The starting design is an antibody Fv set against a DksA/TraR C4-type zinc finger domain-containing protein from the bacterial candidate phyla. Every structure and binding outcome here comes from prediction, and none has been measured.

Target sequence: MNTKQYQQALEDEQHIVVAELRTLGVENPENPGDWITTSSGVNEADENVVADRTEDWAARRATLALLETRYKNIIRALNKIEAGTYGTCEICNNAIETARLDANPAARTCKTHLEAEGELEN

Starting design: VH: EVKLEESGGGLVQPGGSMKLSCAASGFPFKFYDMDWVRQSPEKGLEWVAEIAAKYRSYATNYAESVKGRFTISRDDSRSVVYLQMNNLKPEDTGIYYCTGRYYYYWGQGTTLTVSS VL: DIVLTQSPASLAVSLGQRATISCRASESVSANGINRMNWFQQKAGQPPKFLIYAASLLLSGVPARFSGSGSGTDFSLIIHPVEEDDTAVYFCQQTFQKPPTFGGGTKLEIK

Here is the predicted structure of the unmutated complex.
Amino acid sequence: MNTKQYQQALEDEQHIVVAELRTLGVENPENPGDWITTSSGVNEADENVVADRTEDWAARRATLALLETRYKNIIRALNKIEAGTYGTCEICNNAIETARLDANPAARTCKTHLEAEGELEN
Amino acid sequence: EVKLEESGGGLVQPGGSMKLSCAASGFPFKFYDMDWVRQSPEKGLEWVAEIAAKYRSYATNYAESVKGRFTISRDDSRSVVYLQMNNLKPEDTGIYYCTGRYYYYWGQGTTLTVSS
Amino acid sequence: DIVLTQSPASLAVSLGQRATISCRASESVSANGINRMNWFQQKAGQPPKFLIYAASLLLSGVPARFSGSGSGTDFSLIIHPVEEDDTAVYFCQQTFQKPPTFGGGTKLEIK
Repeated sequence: MNTKQYQQALEDEQHIVVAELRTLGVENPENPGDWITTSSGVNEADENVVADRTEDWAARRATLALLETRYKNIIRALNKIEAGTYGTCEICNNAIETARLDANPAARTCKTHLEAEGELEN
Repeated sequence: EVKLEESGGGLVQPGGSMKLSCAASGFPFKFYDMDWVRQSPEKGLEWVAEIAAKYRSYATNYAESVKGRFTISRDDSRSVVYLQMNNLKPEDTGIYYCTGRYYYYWGQGTTLTVSS
Repeated sequence: DIVLTQSPASLAVSLGQRATISCRASESVSANGINRMNWFQQKAGQPPKFLIYAASLLLSGVPARFSGSGSGTDFSLIIHPVEEDDTAVYFCQQTFQKPPTFGGGTKLEIK
């Protein structure tokens, strides 16, 4: 398999994902890929403002969690390219479909195991 | 265990050249930006240079005091970062630290002395 | 460049008391509720050790008697209660704007 196009796509996406992560939080220096959001800096004199800030903070944390997962999958895929194991389903060890890799170079599973991918450890 | 180990420091005359190396192990070096930071009694801790990881095209940045004289580079296959220092001045004297993962990892430092 | 001014330059504190170290930035190092201010400890003959990031978040292995606070331009590192192992020089660092810059350091001694 020629992985050069996938490596380039993964690196391009890594740049975008890291840039977004940096706007939403701060990376934990001890644990790469672990990003933490802090309070938005809103004054908290009003119960309604506190409730809205809590909802906004939860949305930011959810966005960070999705981006962190995407980041880790990108890094994992790049490591697989270096190791010569890229394109193998982590569940059944069969080849991941070319169309799936073209659409998502960081895919960890084949189409048969798509539902199980979200349950894999990061 | 993460380890950063600098080498290549020593005594050099003004106008001379020196190349520092930093060998990295215990972490996925190729994904992280790497920096050089120096320390002297007169100026304290001073950032010197950075080199980005491959996904940011190995972009480099330098402190104004060293721009044009110093060149940072890296070899991802060997997990080494380098600092080529030319036209050295007495004010470049100090302990040079290699640091990575946004200043979480530090080496023990290598001492550069620029003196007649 | 963002200049970080630490005060005091030197501090002598009795065991069990509170040490407060100030860091003032020449311009804000905060945006979107994120403070890009770090604190490092340096003991004699050693490289800097990362203590606190984002102004107030402790790294693992850092004792809970260390704390950080502040936003914008004014930041503090607080050590309470002070122990003998805390004898060191403490540096603030901003990573908000390139080049990253460090404060001049504060030497803490136990009297």

Numbering is sequential along each chain. Binder residues carry a VH or VL label, and unlabelled residues belong to the target.

The heavy chain covers the target's helices. VH Phe31 rests on Ile75, Leu78 and Asn79, VH Tyr55 lies along Glu11, Gln14, His15 and Val18, and VH Lys30 and VH Lys54 form salt bridges with Glu82 and Glu11, respectively. CDR-H3 and the light chain meet Arg22 and the long loop that runs from Gly25 through Pro29 and Pro32 toward Thr38.

The first design makes two mutations, VH Y102R and VL Y53F, and the predicted outcome is a steep decline in binding. VH Tyr102 normally leans on Arg22 and hydrogen bonds to it, so an arginine there may be repelled. VL Tyr53, which covers Val26, Asn28, Pro29 and Ile36, loses only its hydroxyl. The charge clash is the likelier culprit, but the variant cannot be placed reliably enough to tell.

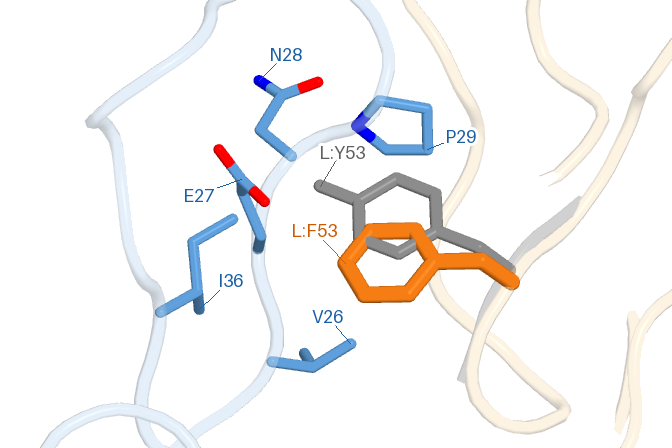
VL Y53F is laid onto the starting pose near Val26, Asn28, Pro29 and Ile36, with the old side chain gray, the new one orange and target residues blue. Only one of the repeated predictions is pictured each time, with dashes for its possible hydrogen bonds; the text follows the consensus of the predictions, so the two can differ.

VH F31E with VH Y104R appears to impair predicted binding severely. The first mutation puts a charge where a ring covered the greasy Ile75 and Leu78. The second removes a tyrosine that sits against Pro29 and hydrogen bonds to Glu30. No trustworthy pose emerges, so the cost of losing either ring is an inference.

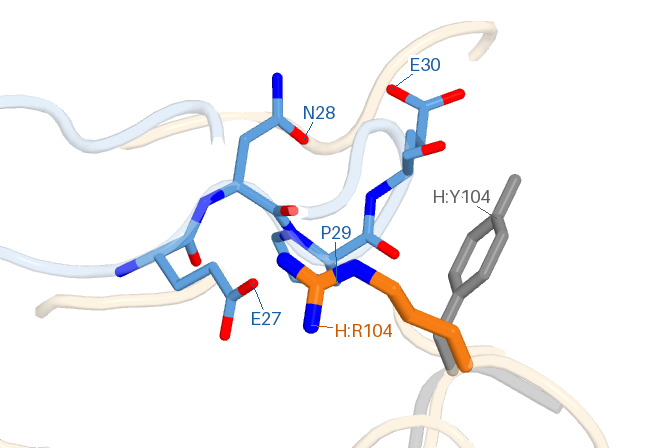
VH Y104R is overlaid on the starting pose beside Glu27, Asn28, Pro29 and Glu30.

For VH K54N with VH Y55K, the computed result is a large loss relative to the current lead, still the starting design. The original pair grips one helix through a salt bridge to Glu11 and a ring spread along the helix face. Asparagine has no charge and lysine has no flat surface, so both holds probably weaken, though the new arrangement is uncertain.

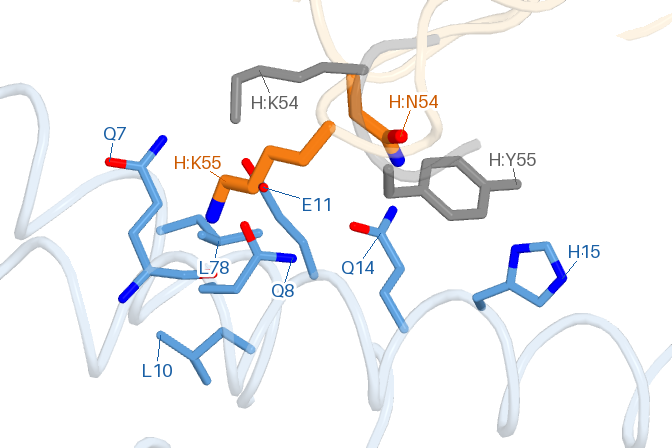
VH K54N and VH Y55K are shown on the starting pose near Glu11, Gln14 and His15.

If VH K54E with VL R36F is tested, it is expected to come out far behind the current lead. The charge reversal would set a glutamate against Glu11. VL Arg36 donates hydrogen bonds to the backbone of Arg22 and Gly25, which a phenylalanine side chain cannot do. Either could explain why no convincing binding mode is found.

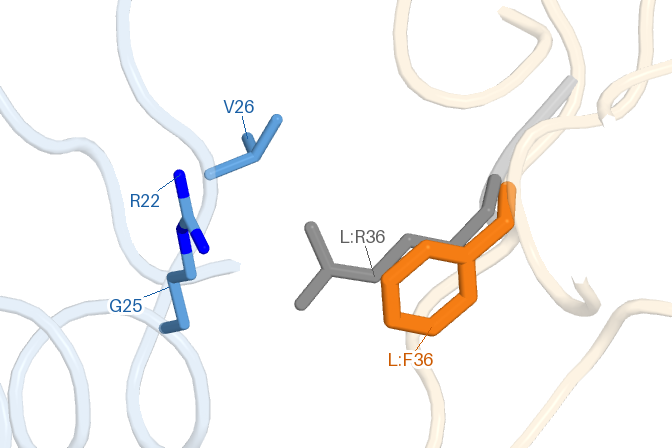
VL R36F is placed on the starting pose next to Arg22, Gly25 and Val26.

The next design carries VH D33S and VH Y55S, and modelled binding falls sharply. VH Asp33 only grazes Arg22, whereas VH Tyr55 covers a stretch of helix that serine is too small to reach across. That points toward the missing ring, although there is no dependable structure to check.

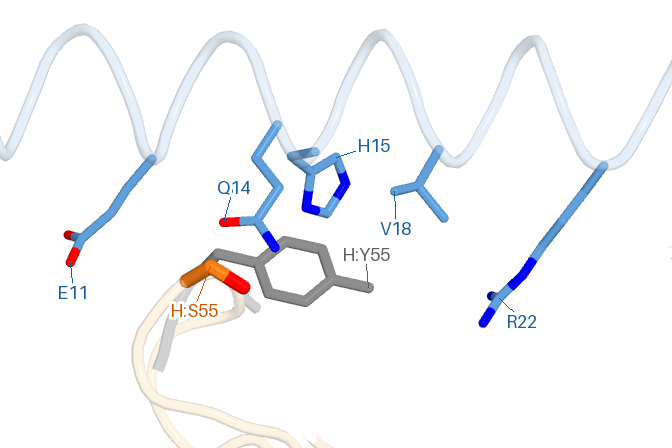
VH Y55S is superimposed on the starting pose by Glu11, Gln14, His15 and Val18.

VH Y104K with VL I34L appears to weaken predicted binding. VH Lys104 still touches Pro29 and forms a salt bridge with Glu30, while VL Leu34 keeps Gly25 and adds Thr37. Nearby, VL Tyr53 gains a hydrogen bond to Asn28, but VH Arg101 loses its bond to that residue's backbone and VL Ser60 loses one to Glu30. A new salt bridge apparently need not pay for a lost ring and rearranged neighbours.

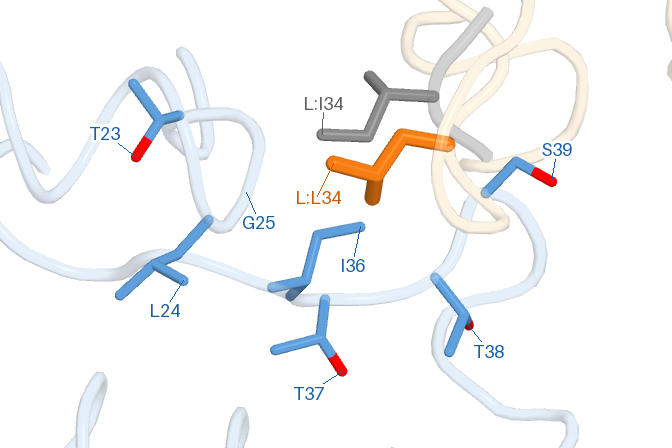
VL I34L is shown among Thr23, Leu24, Gly25, Thr37 and Thr38.

For VH K30R with VH Y102W, the computed result is a gain over the current lead. VH Arg30 keeps the salt bridge to Glu82, and its broader charged group also hydrogen bonds to Asn79. VH Trp102 stays against Arg22, exchanging the tyrosine's hydrogen bond there for one to Glu27. Both preserve the old chemistry while reaching a new partner, and either may drive the gain. VL Leu57 slips off Ile36, but this design becomes the current lead.

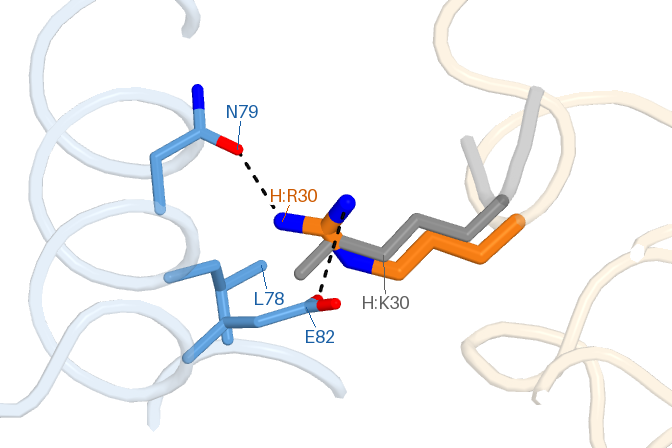
VH K30R is shown beside Leu78, Asn79 and Glu82.

Adding VH K54T and VH Y104V should, by prediction, leave the binder far behind the current lead. Threonine cannot replace the salt bridge to Glu11, and valine offers much less surface to Pro29 and Glu30 than tyrosine does. These short, branched side chains probably fall short of their partners, though the pose is unresolved.

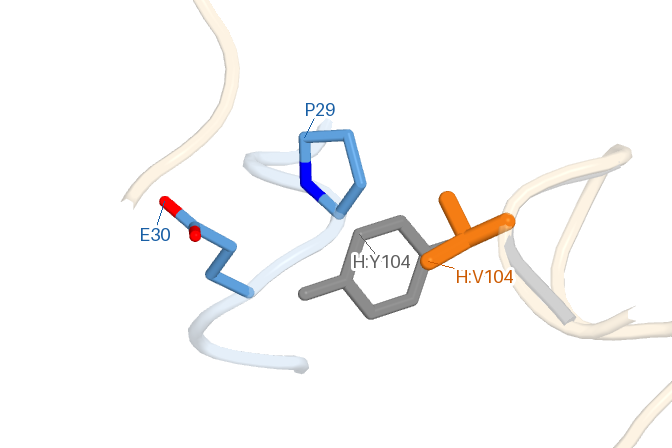
VH Y104V is laid onto the current lead's pose near Pro29 and Glu30.

Another design introduces VH R56S and VH R101L, and the predicted outcome is an improvement. VH Arg56 rested on His15, and the serine now hydrogen bonds to it. VH Leu101 gives up the arginine's bond to the Pro29 backbone and lies against both Pro29 and Pro32, while VH Tyr32 picks up a hydrogen bond to Glu27. A nonpolar side chain plausibly suits the proline rings, and less positive charge around Arg22 may also help. Both mutations are carried forward.

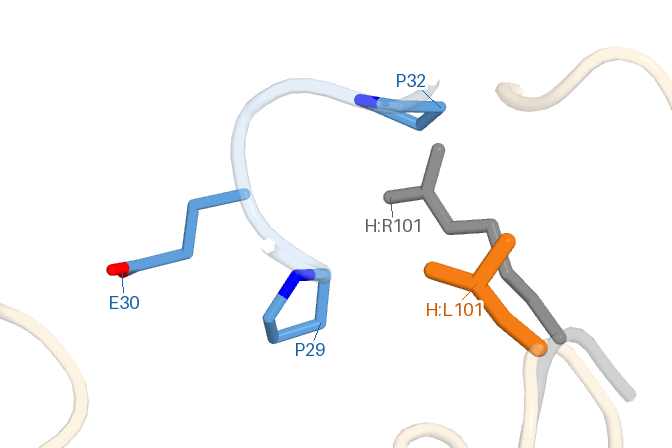
VH R101L is shown with Pro29, Glu30 and Pro32.

VL Y53K with VL L59F appears to reduce modelled binding. VL Lys53 retains Val26 and Pro29 and forms a salt bridge with Glu27, while VL Phe59 keeps Pro29 but leaves Glu30. Meanwhile VH Tyr32 loses its hold on Glu27 and Pro32. The lysine may be competing for a glutamate that the heavy chain already uses. The current lead stands.

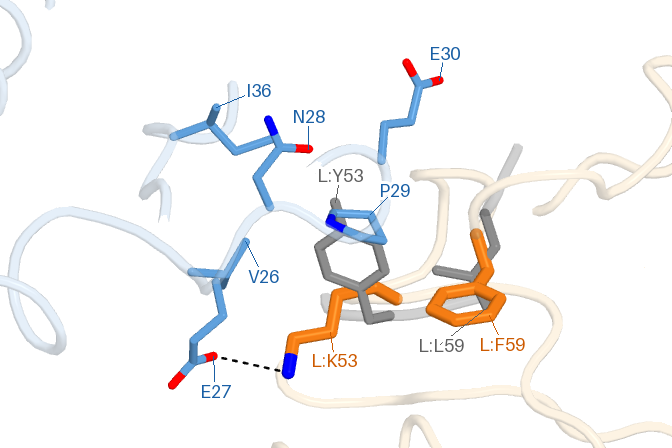
VL Y53K and VL L59F are shown around Val26, Glu27, Pro29 and Glu30.

For VH L101F with VL L59F, the predicted result is a gain over the current lead. VH Phe101 keeps both prolines and extends to Glu27, and VL Phe59 again touches Pro29 but not Glu30. Around them, VH Pro28 takes over Pro32 from VH Tyr32, and VH Trp102 takes over Val18 from VH Tyr55. Since VL L59F has now appeared in both a loss and a gain, the ring at VH 101 is the more tempting explanation, but neither mutation is isolated. The pair joins the current lead.

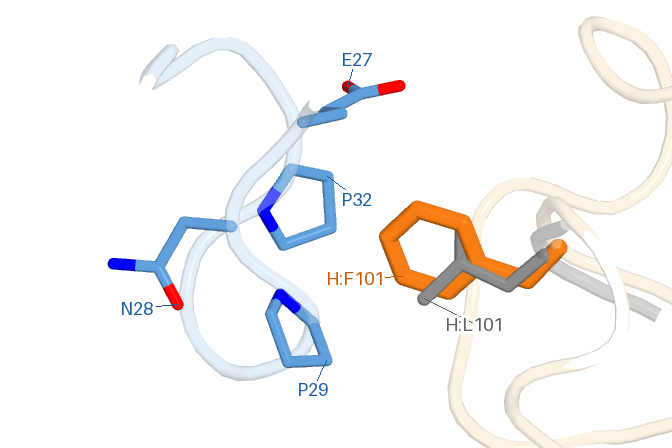
VH L101F is shown against Glu27, Asn28, Pro29 and Pro32.

If VH W102M with VL N32S is tested, it is expected to trail the current lead. VH Trp102 spans Val18, Arg22 and Glu27, whereas methionine touches only Glu27 and makes no hydrogen bond to it. VL Ser32 preserves the backbone hydrogen bond to Arg60. The loss therefore seems to come from giving up the broad indole ring, even though VH Tyr55 returns to Val18.

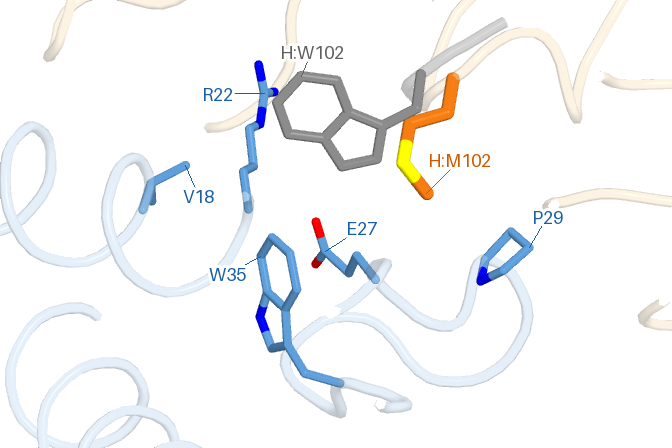
VH W102M is shown near Val18, Arg22, Glu27 and Trp35.

VH F101H and VL G33N are made together, and the computed outcome is a decline. VH His101 hydrogen bonds to Glu27 but lets go of both prolines, and VH Trp102 loses its own bond to Glu27. VL Asn33 keeps the backbone bond to Thr38. The smaller, polar ring seems to sacrifice nonpolar contact for a hydrogen bond that its neighbour was already supplying.

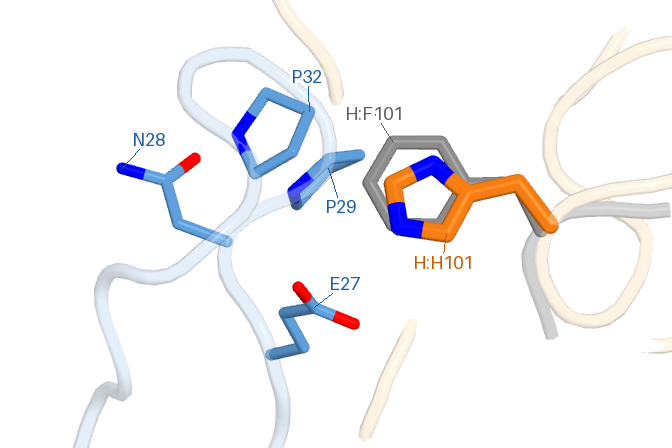
VH F101H is shown alongside Glu27, Asn28, Pro29 and Pro32.

VH Y55K with VL R36V appears to damage predicted binding badly. It removes the ring on Glu11, Gln14 and His15, along with the hydrogen bonds from VL Arg36 to the backbone of Arg22 and Gly25. Valine would relieve the close approach of positive charges between VL Arg36 and Arg22, but any benefit seems outweighed, and the variant has no reliable placement.

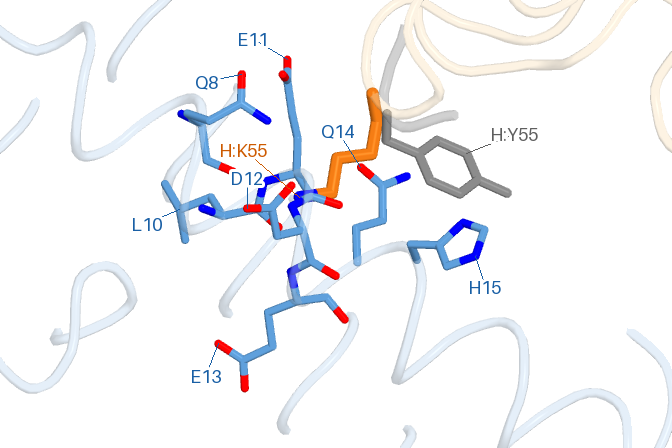
VH Y55K is overlaid on the current lead's pose near Glu11, Gln14 and His15.

The best design overall is the one that added VH L101F and VL L59F. Relative to the start it carries VH K30R, R56S, R101F and Y102W, plus VL L59F. It is predicted to bind far better than the starting design, with a confidently modelled interface.

Final design: VH: EVKLEESGGGLVQPGGSMKLSCAASGFPFRFYDMDWVRQSPEKGLEWVAEIAAKYSSYATNYAESVKGRFTISRDDSRSVVYLQMNNLKPEDTGIYYCTGFWYYYWGQGTTLTVSS VL: DIVLTQSPASLAVSLGQRATISCRASESVSANGINRMNWFQQKAGQPPKFLIYAASLLFSGVPARFSGSGSGTDFSLIIHPVEEDDTAVYFCQQTFQKPPTFGGGTKLEIK

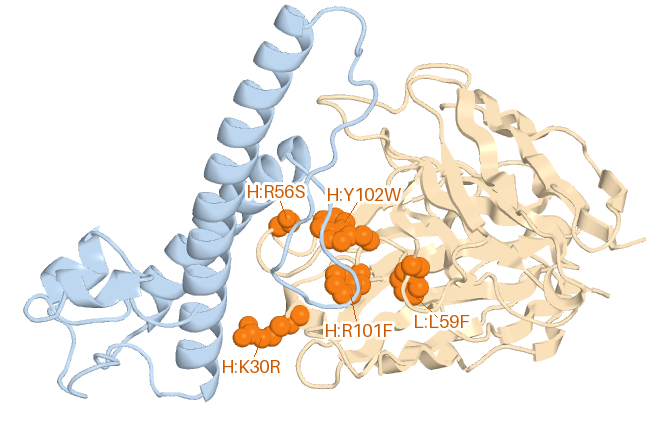
The final complex is shown with the target pale blue, the binder pale orange and the side chains that differ from the start as orange spheres.

Because the mutations came in pairs, the preference at any one position is an inference. On the target's loop, the predictions favor broad aromatic side chains: phenylalanine at VH 101 over Pro29 and Pro32, tryptophan at VH 102 reaching from Val18 and Arg22 to Glu27, and tyrosines at VH 104 and VL 53 against Pro29. On the helices, they favor keeping the rings of VH Phe31 and VH Tyr55, with positive side chains at VH 54 for Glu11 and VH 30 for Glu82, and a small polar residue at VH 56 for His15. They also favor retaining VL Arg36 as a donor to the target's backbone.

The designs predicted to fare worse replace those rings with small, flexible or polar side chains, drop VH Lys54 or VL Arg36, or bring a new like charge up to Glu11 or Arg22. Even the loop's acidic Glu27 and Glu30 seem better served by aromatic neighbours than by a lysine that gains a salt bridge at the price of a tyrosine.